Design review: a nanobody against a DUF4440 domain-containing protein

The target is a DUF4440 domain-containing protein from Bacillaceae, and the sequence used may be a single domain of it.

Target sequence: MDEQLQVKETILQLERSLLEDDTRLSTDAVGNLLTEDFLEHGSSGQSFSKVDIVTNGLDSVDLNIRDFDVRILSEDTVLATFRTCDAASGREQLRSSIWRYQPGGWRMLFHQGTPAE

Starting nanobody: QVQLQESGGGLVQPGGSLRLSCAASGFTFSDSYMYWVRQAPEKGLEWVSTISPSSGTIYYKESVKGRFTVSRDNAKNTLYLQMNSLKPEDAAQYYCATDKDSPLRDLELYRGQGTQVTVSS

Predicted structure:
Amino acid sequence: MDEQLQVKETILQLERSLLEDDTRLSTDAVGNLLTEDFLEHGSSGQSFSKVDIVTNGLDSVDLNIRDFDVRILSEDTVLATFRTCDAASGREQLRSSIWRYQPGGWRMLFHQGTPAE
Amino acid sequence: QVQLQESGGGLVQPGGSLRLSCAASGFTFSDSYMYWVRQAPEKGLEWVSTISPSSGTIYYKESVKGRFTVSRDNAKNTLYLQMNSLKPEDAAQYYCATDKDSPLRDLELYRGQGTQVTVSS
Repeated sequence: MDEQLQVKETILQLERSLLEDDTRLSTDAVGNLLTEDFLEHGSSGQSFSKVDIVTNGLDSVDLNIRDFDVRILSEDTVLATFRTCDAASGREQLRSSIWRYQPGGWRMLFHQGTPAE
Repeated sequence: QVQLQESGGGLVQPGGSLRLSCAASGFTFSDSYMYWVRQAPEKGLEWVSTISPSSGTIYYKESVKGRFTVSRDNAKNTLYLQMNSLKPEDAAQYYCATDKDSPLRDLELYRGQGTQVTVSS
């Protein structure tokens, strides 16, 4: 099986899990998917750390992923790019994530979302 | 500080029209997705319409398509909703809204205090 395809499917499943209530509503589950130095840049200029996320928790969402792709940057680093569409509002965002392979599995190092046109 | 102030609500007969306005300040309006959302008593928040920064992408809830028109004037930082052929089920508090930055794909909104639309026979 193609290494690119295996990595793509693995990372896609992790990105999908971050959209599901079983993960989003569990601070332990979310925390296990983030590196200790995780950073997110919001589209309006606010930054979020892992501490911010596990302290405040997340709400439920209903988002679909489209145009999912990965670029293997090194043996332990992958860039994921995709689009999300919110079913209720029709809002679309372009998204990028950097995932690092660490003991215990892949963890997200960085995330950024940008409003789509 | 994000500020959104809706106006233009009121009482109208079924089949009538209203035009809502929303004055926006405290953020870069021309770079922001804008929304109209509504809430009837004892009901959840309902998305009505979405408009992208350039007006290139517009979304309507199916039940209002063809009757409501969203628009924006980026030079005046103002969002509009033209509501035609109003029905009793359209009666609600209408809110102007924009995205609040939230982590990991959370969907949070800033919204104003709203303007009441009442449709009575």

Numbering runs sequentially along each chain, without an antibody scheme. The site consists mostly of target strands and loops. It includes a turn from G42 to Q46, a hydrophobic patch formed by F48, I53 and L58, the stretch from D86 to R95, and the tail from P115 to E117. All structures and binding changes described here are computed predictions, and none has been checked by measurement. Each trial makes one substitution in the incumbent, the best design so far.

Trial 1 makes Y33Q in CDR1, where the tyrosine rests against target R91 and P115 and hydrogen-bonds to the A116 backbone. With this substitution, contact with the target is predicted to weaken, so the starting design stays. The variant has no reliable pose, but glutamine probably cannot replace the ring's broad surface or match its reach.

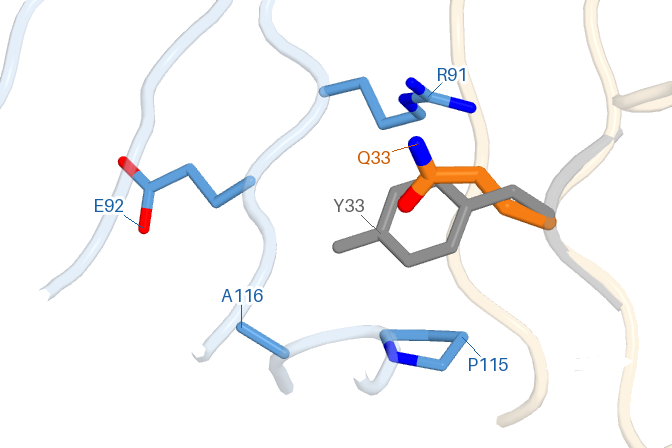
Y33Q laid onto the earlier pose, with the old side chain in gray, the new one in orange, and target R91, E92, P115 and A116 in blue. Here and below, any dashes link polar atoms that lie close in one sampled model; a bond that most other predictions lack is treated as absent in the text.

Trial 2 makes D101N in CDR3. The aspartate sits in the target's turn, hydrogen-bonding to the backbone of S43, S44, G45 and Q46 and to the S43 side chain. The variant shows poorer predicted binding and is set aside. Its placement is uncertain. A carboxylate can gather several backbone NH groups around itself, which a neutral amide likely does less well.

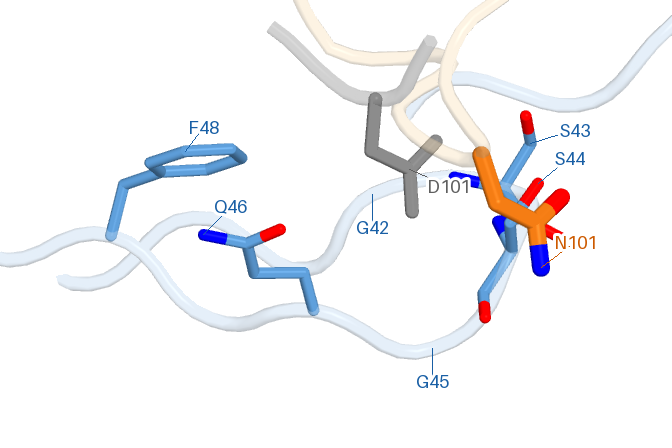
D101N laid onto the earlier pose, beside target G42 to Q46 and F48.

Trial 3 makes L107H in CDR3, replacing a leucine that lies against target R91. Modelled binding moves upward, and the variant becomes the incumbent. Histidine keeps the R91 contact and adds a hydrogen bond to target D86, while binder L104 loses touch with target L34. The gain plausibly comes from a ring that can both pack and engage a nearby acid.

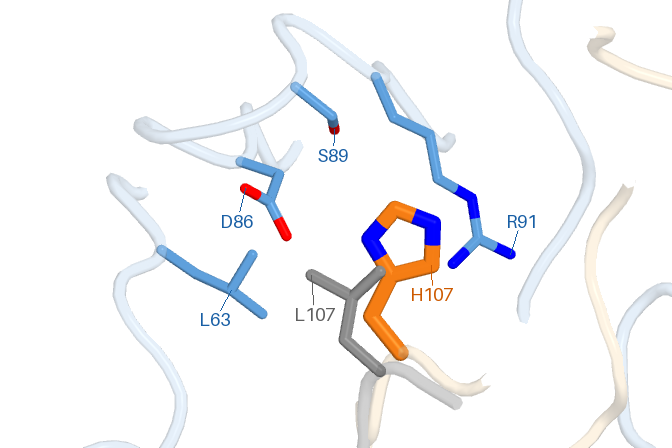
L107H with target L63, D86, S89 and R91.

Trial 4 applies D101N to the design carrying H107, where the aspartate makes the same bonds to the target's turn. The predicted outlook for binding is strongly negative, and D101 stays. Again no dependable pose emerges, suggesting that the histidine's bond cannot compensate for disturbing this network.

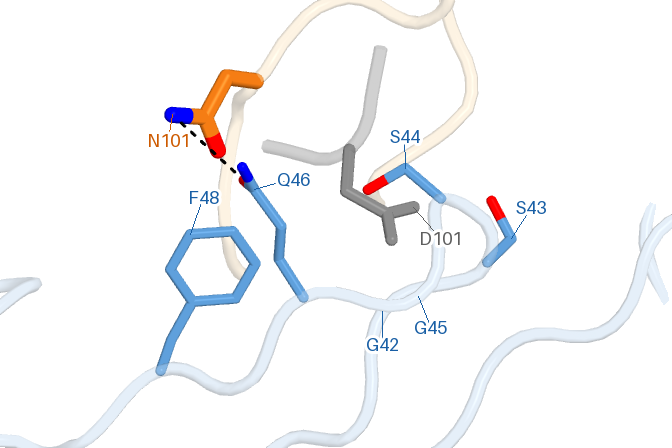
D101N with target G42 to Q46 and F48.

Trial 5 makes P103L in CDR3, where proline sits on target F48, I53 and L58. Contact with the target is expected to weaken sharply, and the incumbent stands. The variant cannot be placed with confidence. Since leucine is also hydrophobic, the likely problem is its extra bulk or the loss of proline's restraint on the loop.

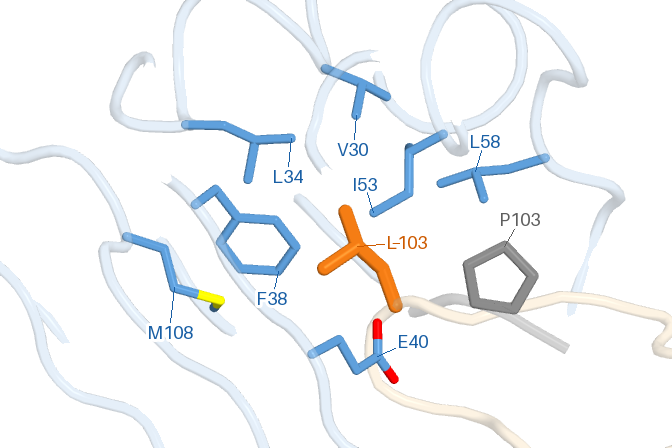
P103L with target L34, F38, I53, L58 and their neighbours.

Trial 6 makes H107I, replacing the histidine that bonds to target D86 and leans on R91. The variant shows poorer computed binding, so H107 is kept. Isoleucine retains only the R91 contact. Elsewhere, binder L104 and D106 pick up target F38 and V61 respectively, but binder R105 leaves target L63 and D106 loses its salt bridge to target R24. Both aliphatic residues trail histidine here, which supports a role for the D86 bond.

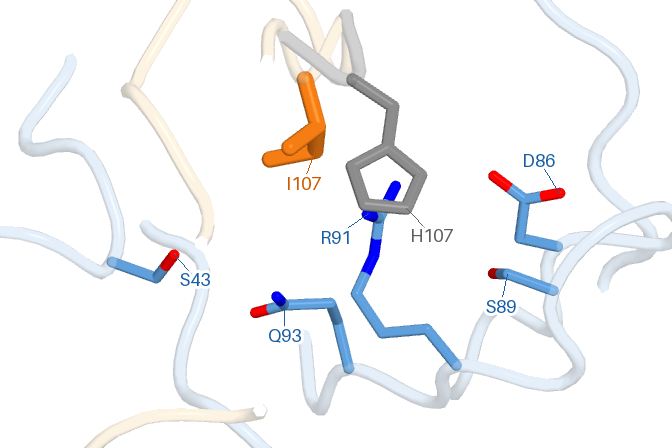
H107I with target S43, D86, S89, R91 and Q93.

Trial 7 makes D101Q at the aspartate held in the target's G42 to Q46 turn. Predicted binding moves far downward relative to the incumbent, which stays. There is no trustworthy pose to inspect. Glutamine removes the charge, as asparagine does, and its added length may also fit the turn poorly.

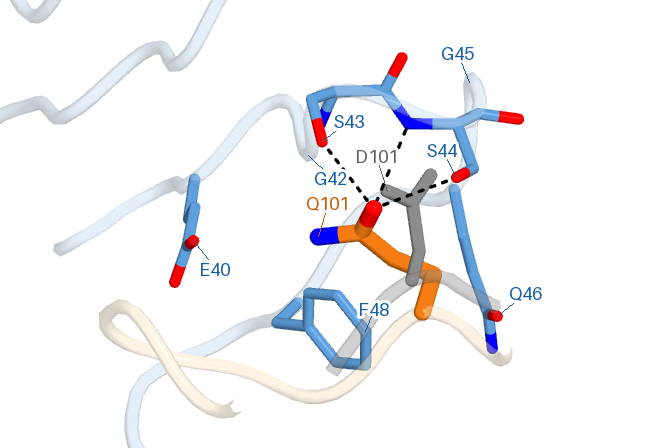
D101Q with target E40, G42 to Q46 and F48.

Trial 8 makes T57D in CDR2, where threonine only grazes target E117. The computed binding outlook is strongly negative, and T57 is retained. No reliable pose results, and so slight an original contact does not explain so large a loss. Repulsion between the new acid and E117 is one possibility.

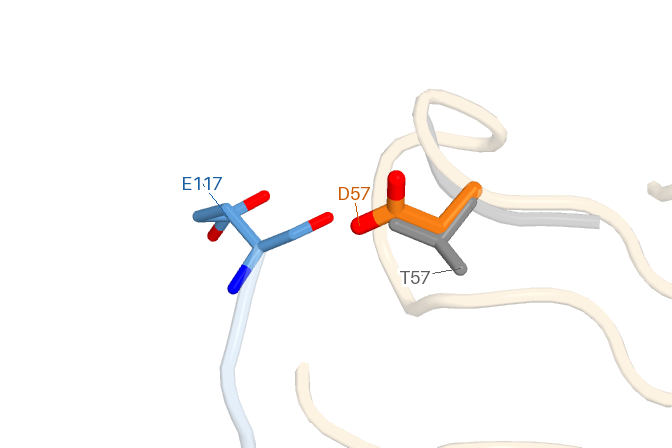
T57D laid onto the earlier pose, near target E117.

Trial 9 makes R105G in CDR3. The arginine forms a salt bridge with target E15 and lies against L19, L63 and R95, which puts two positive charges close together. With glycine, contact with the target is predicted to strengthen greatly, and this variant becomes the incumbent. G105 merely brushes target R24, V61, L63, R91 and R95, but binder L104 gains contact with target H111, and binder D106 with target L58. Removing the side chain may relieve crowding and repulsion, while glycine's flexibility may let its neighbours settle.

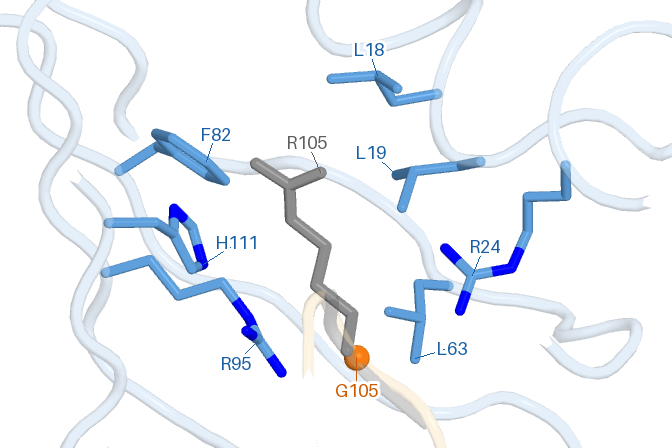
R105G with target L19, R24, L63, R95, H111 and their neighbours.

Trial 10 makes D99N in CDR3, where the aspartate contacts target R91 and forms a salt bridge with it. The variant shows much poorer predicted binding and is dropped. The nanobody shifts, with N99 bonding to the target's S43 backbone and touching S44. New hydrogen bonds appear elsewhere, but binder Y33 loses target R91, P115 and A116, and binder D106 nears the like charge of target D86. The salt bridge seems to help set the orientation of the whole binder.

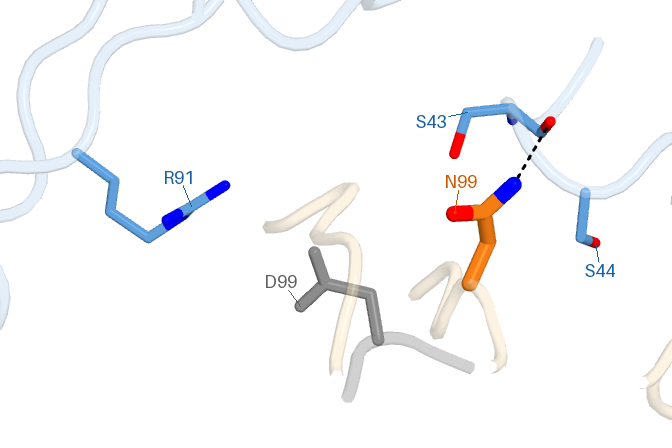
D99N with target S43, S44 and R91.

Trial 11 makes D106V in CDR3. The aspartate pairs with target R24, rests on L58 and D59, and bonds to the D59 backbone despite their like charges. Modelled binding moves steeply downward, so D106 stays. In a shifted pose, valine meets target L63, and binder Y33 again loses R91, P115 and A116. The aspartate's polar bonds apparently outweigh any repulsion from D59.

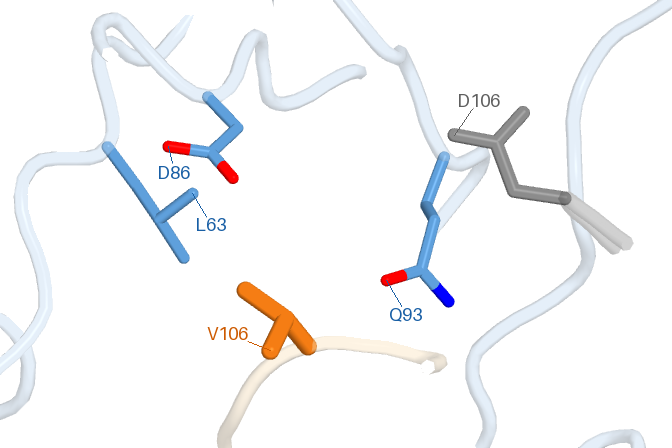
D106V with the old binder laid onto the new pose, near target L63, D86 and Q93.

Trial 12 makes G105I at the glycine that lightly touches target R24, V61, L63, R91 and R95. The outlook for binding is predicted to be strongly negative, and glycine is kept. The variant's pose is unresolved. A branched side chain probably crowds this spot or restricts the loop's backbone, even without a charge.

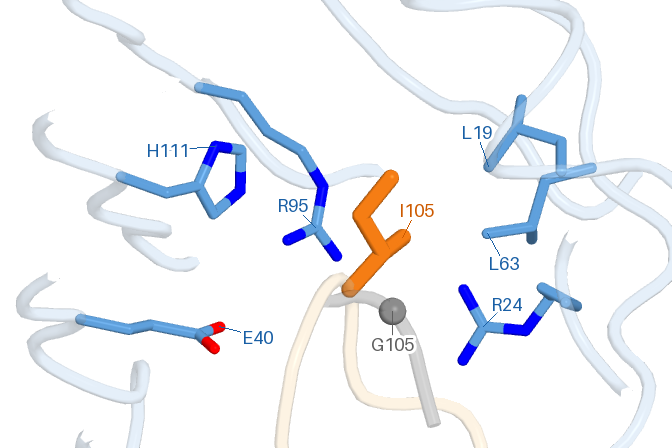
G105I with target L19, R24, E40, L63, R95 and H111.

Trial 13 makes D99E, lengthening the acid that pairs with target R91. Contact with the target is expected to weaken greatly, and the incumbent is unchanged. No dependable pose is available. Because the charge is preserved, the result suggests that the carboxylate's exact position matters too.

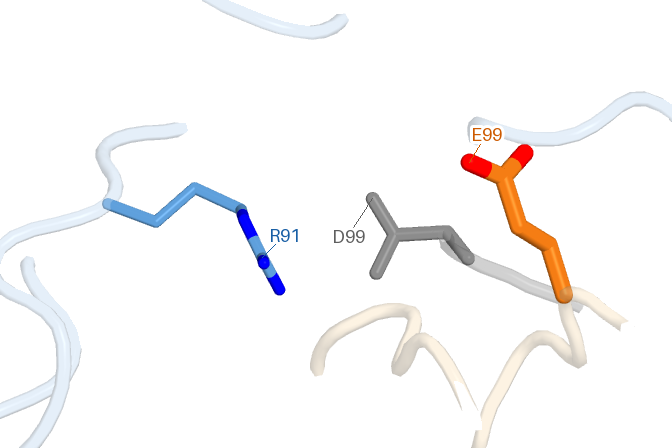
D99E with target R91.

Trial 14 makes G105S, adding a small side chain where glycine skims target L63, R95 and their neighbours. The variant shows much poorer modelled binding and is not kept. S105 makes a backbone hydrogen bond to target R95, so the contacts do not account for the loss. With arginine, isoleucine and serine all far behind glycine, the loop may need a conformation or a close fit that only glycine allows.

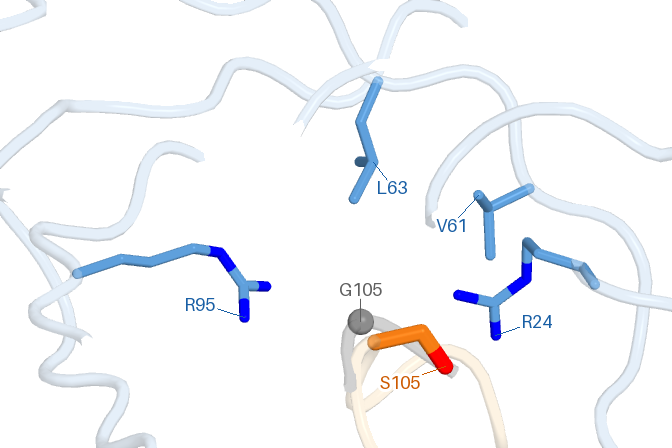
G105S with target R24, V61, L63 and R95.

Trial 15 makes D99I, putting a hydrophobic residue in place of target R91's salt-bridge partner. Computed binding falls far below that of the incumbent, which stands. The pose shifts and isoleucine lies against target S44. Binder P103 and L104 gain contacts with target R24 and M108 respectively, but binder Y33 loses the same partners as with D99N. This again points to a short acid holding the binder in register.

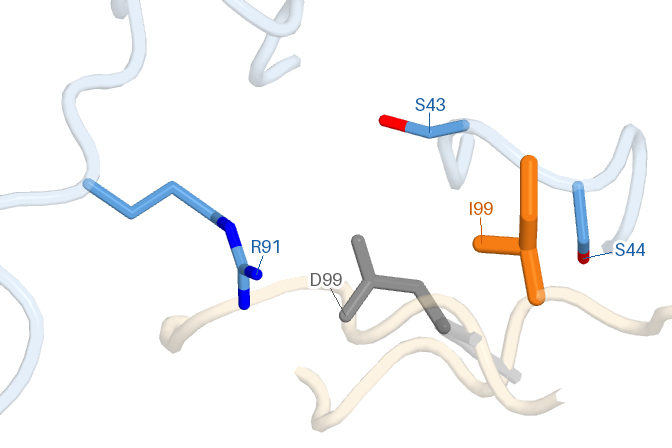
D99I with target S43, S44 and R91.

Trial 16 makes Y35D in CDR1, where the tyrosine lies against target R91. The modelled binding outlook is strongly negative, and Y35 stays. The variant has no convincing placement. Although aspartate complements arginine's charge, it probably lacks the reach and flat surface that the ring supplies.

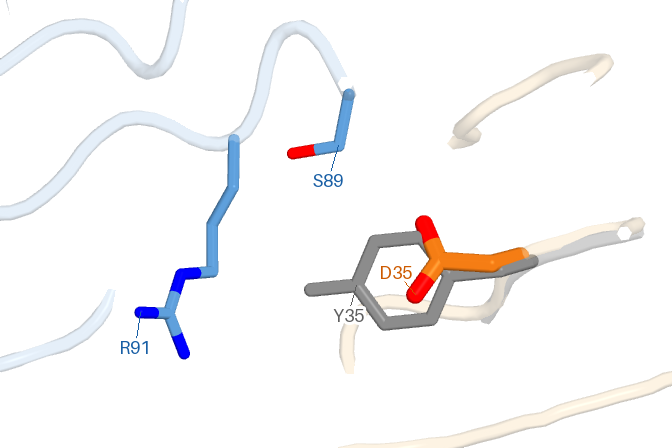
Y35D laid onto the earlier pose, near target S89 and R91.

Trial 17 makes G56R in CDR2, where glycine scarcely reaches target E117. Contact with the target is predicted to strengthen, and the variant becomes the incumbent. The arginine lies against E117. Added surface and opposite charge are the likely reasons, although no salt bridge is modelled.

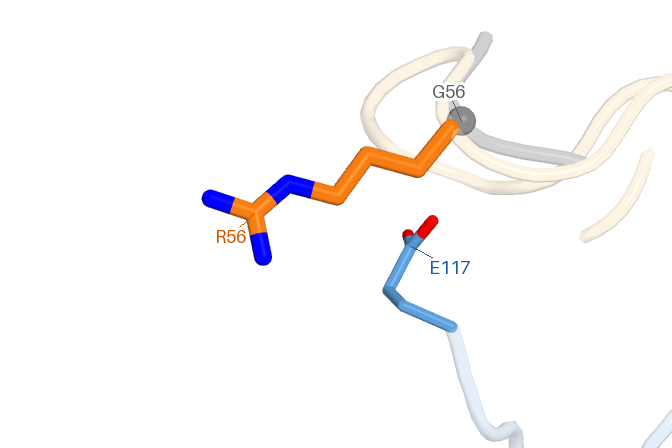
G56R with target E117.

The best design of the series carries G56R, R105G and L107H. Its predicted binding is far better than that of the start, and its interface is modelled with confidence.

Final nanobody: QVQLQESGGGLVQPGGSLRLSCAASGFTFSDSYMYWVRQAPEKGLEWVSTISPSSRTIYYKESVKGRFTVSRDNAKNTLYLQMNSLKPEDAAQYYCATDKDSPLGDHELYRGQGTQVTVSS

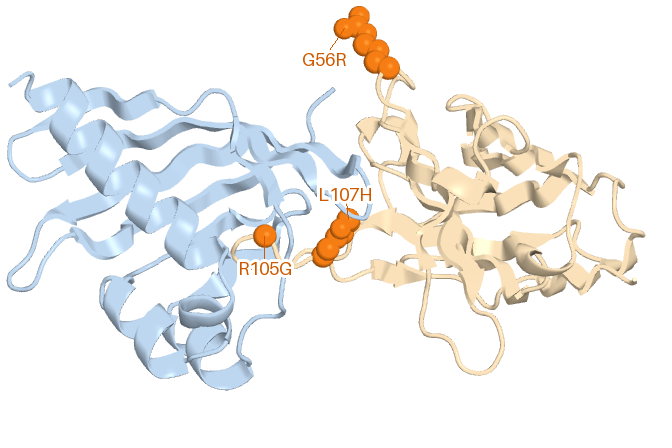
The final complex, with the target in pale blue, the binder in pale orange, and the side chains that differ from the start as orange spheres.

The predictions favor a binder that surrounds target R91, with tyrosines at 33 and 35, aspartate at 99 for the salt bridge, and histidine at 107, which also reaches target D86. They favor aspartate at 101 for the target's turn and at 106 for target R24. Binder P103 and L104 cover the hydrophobic patch, though L104 is never varied, and glycine is preferred beside them at 105. Near target E117, arginine at binder position 56 is favored over glycine.

The predictions argue against an acid at binder position 57, a side chain at 105, leucine at 103, aliphatic residues at 107, and trading either tyrosine for a smaller polar residue. They also disfavor every tested replacement of binder D99, D101 and D106, including changes as conservative as D99E and D101N.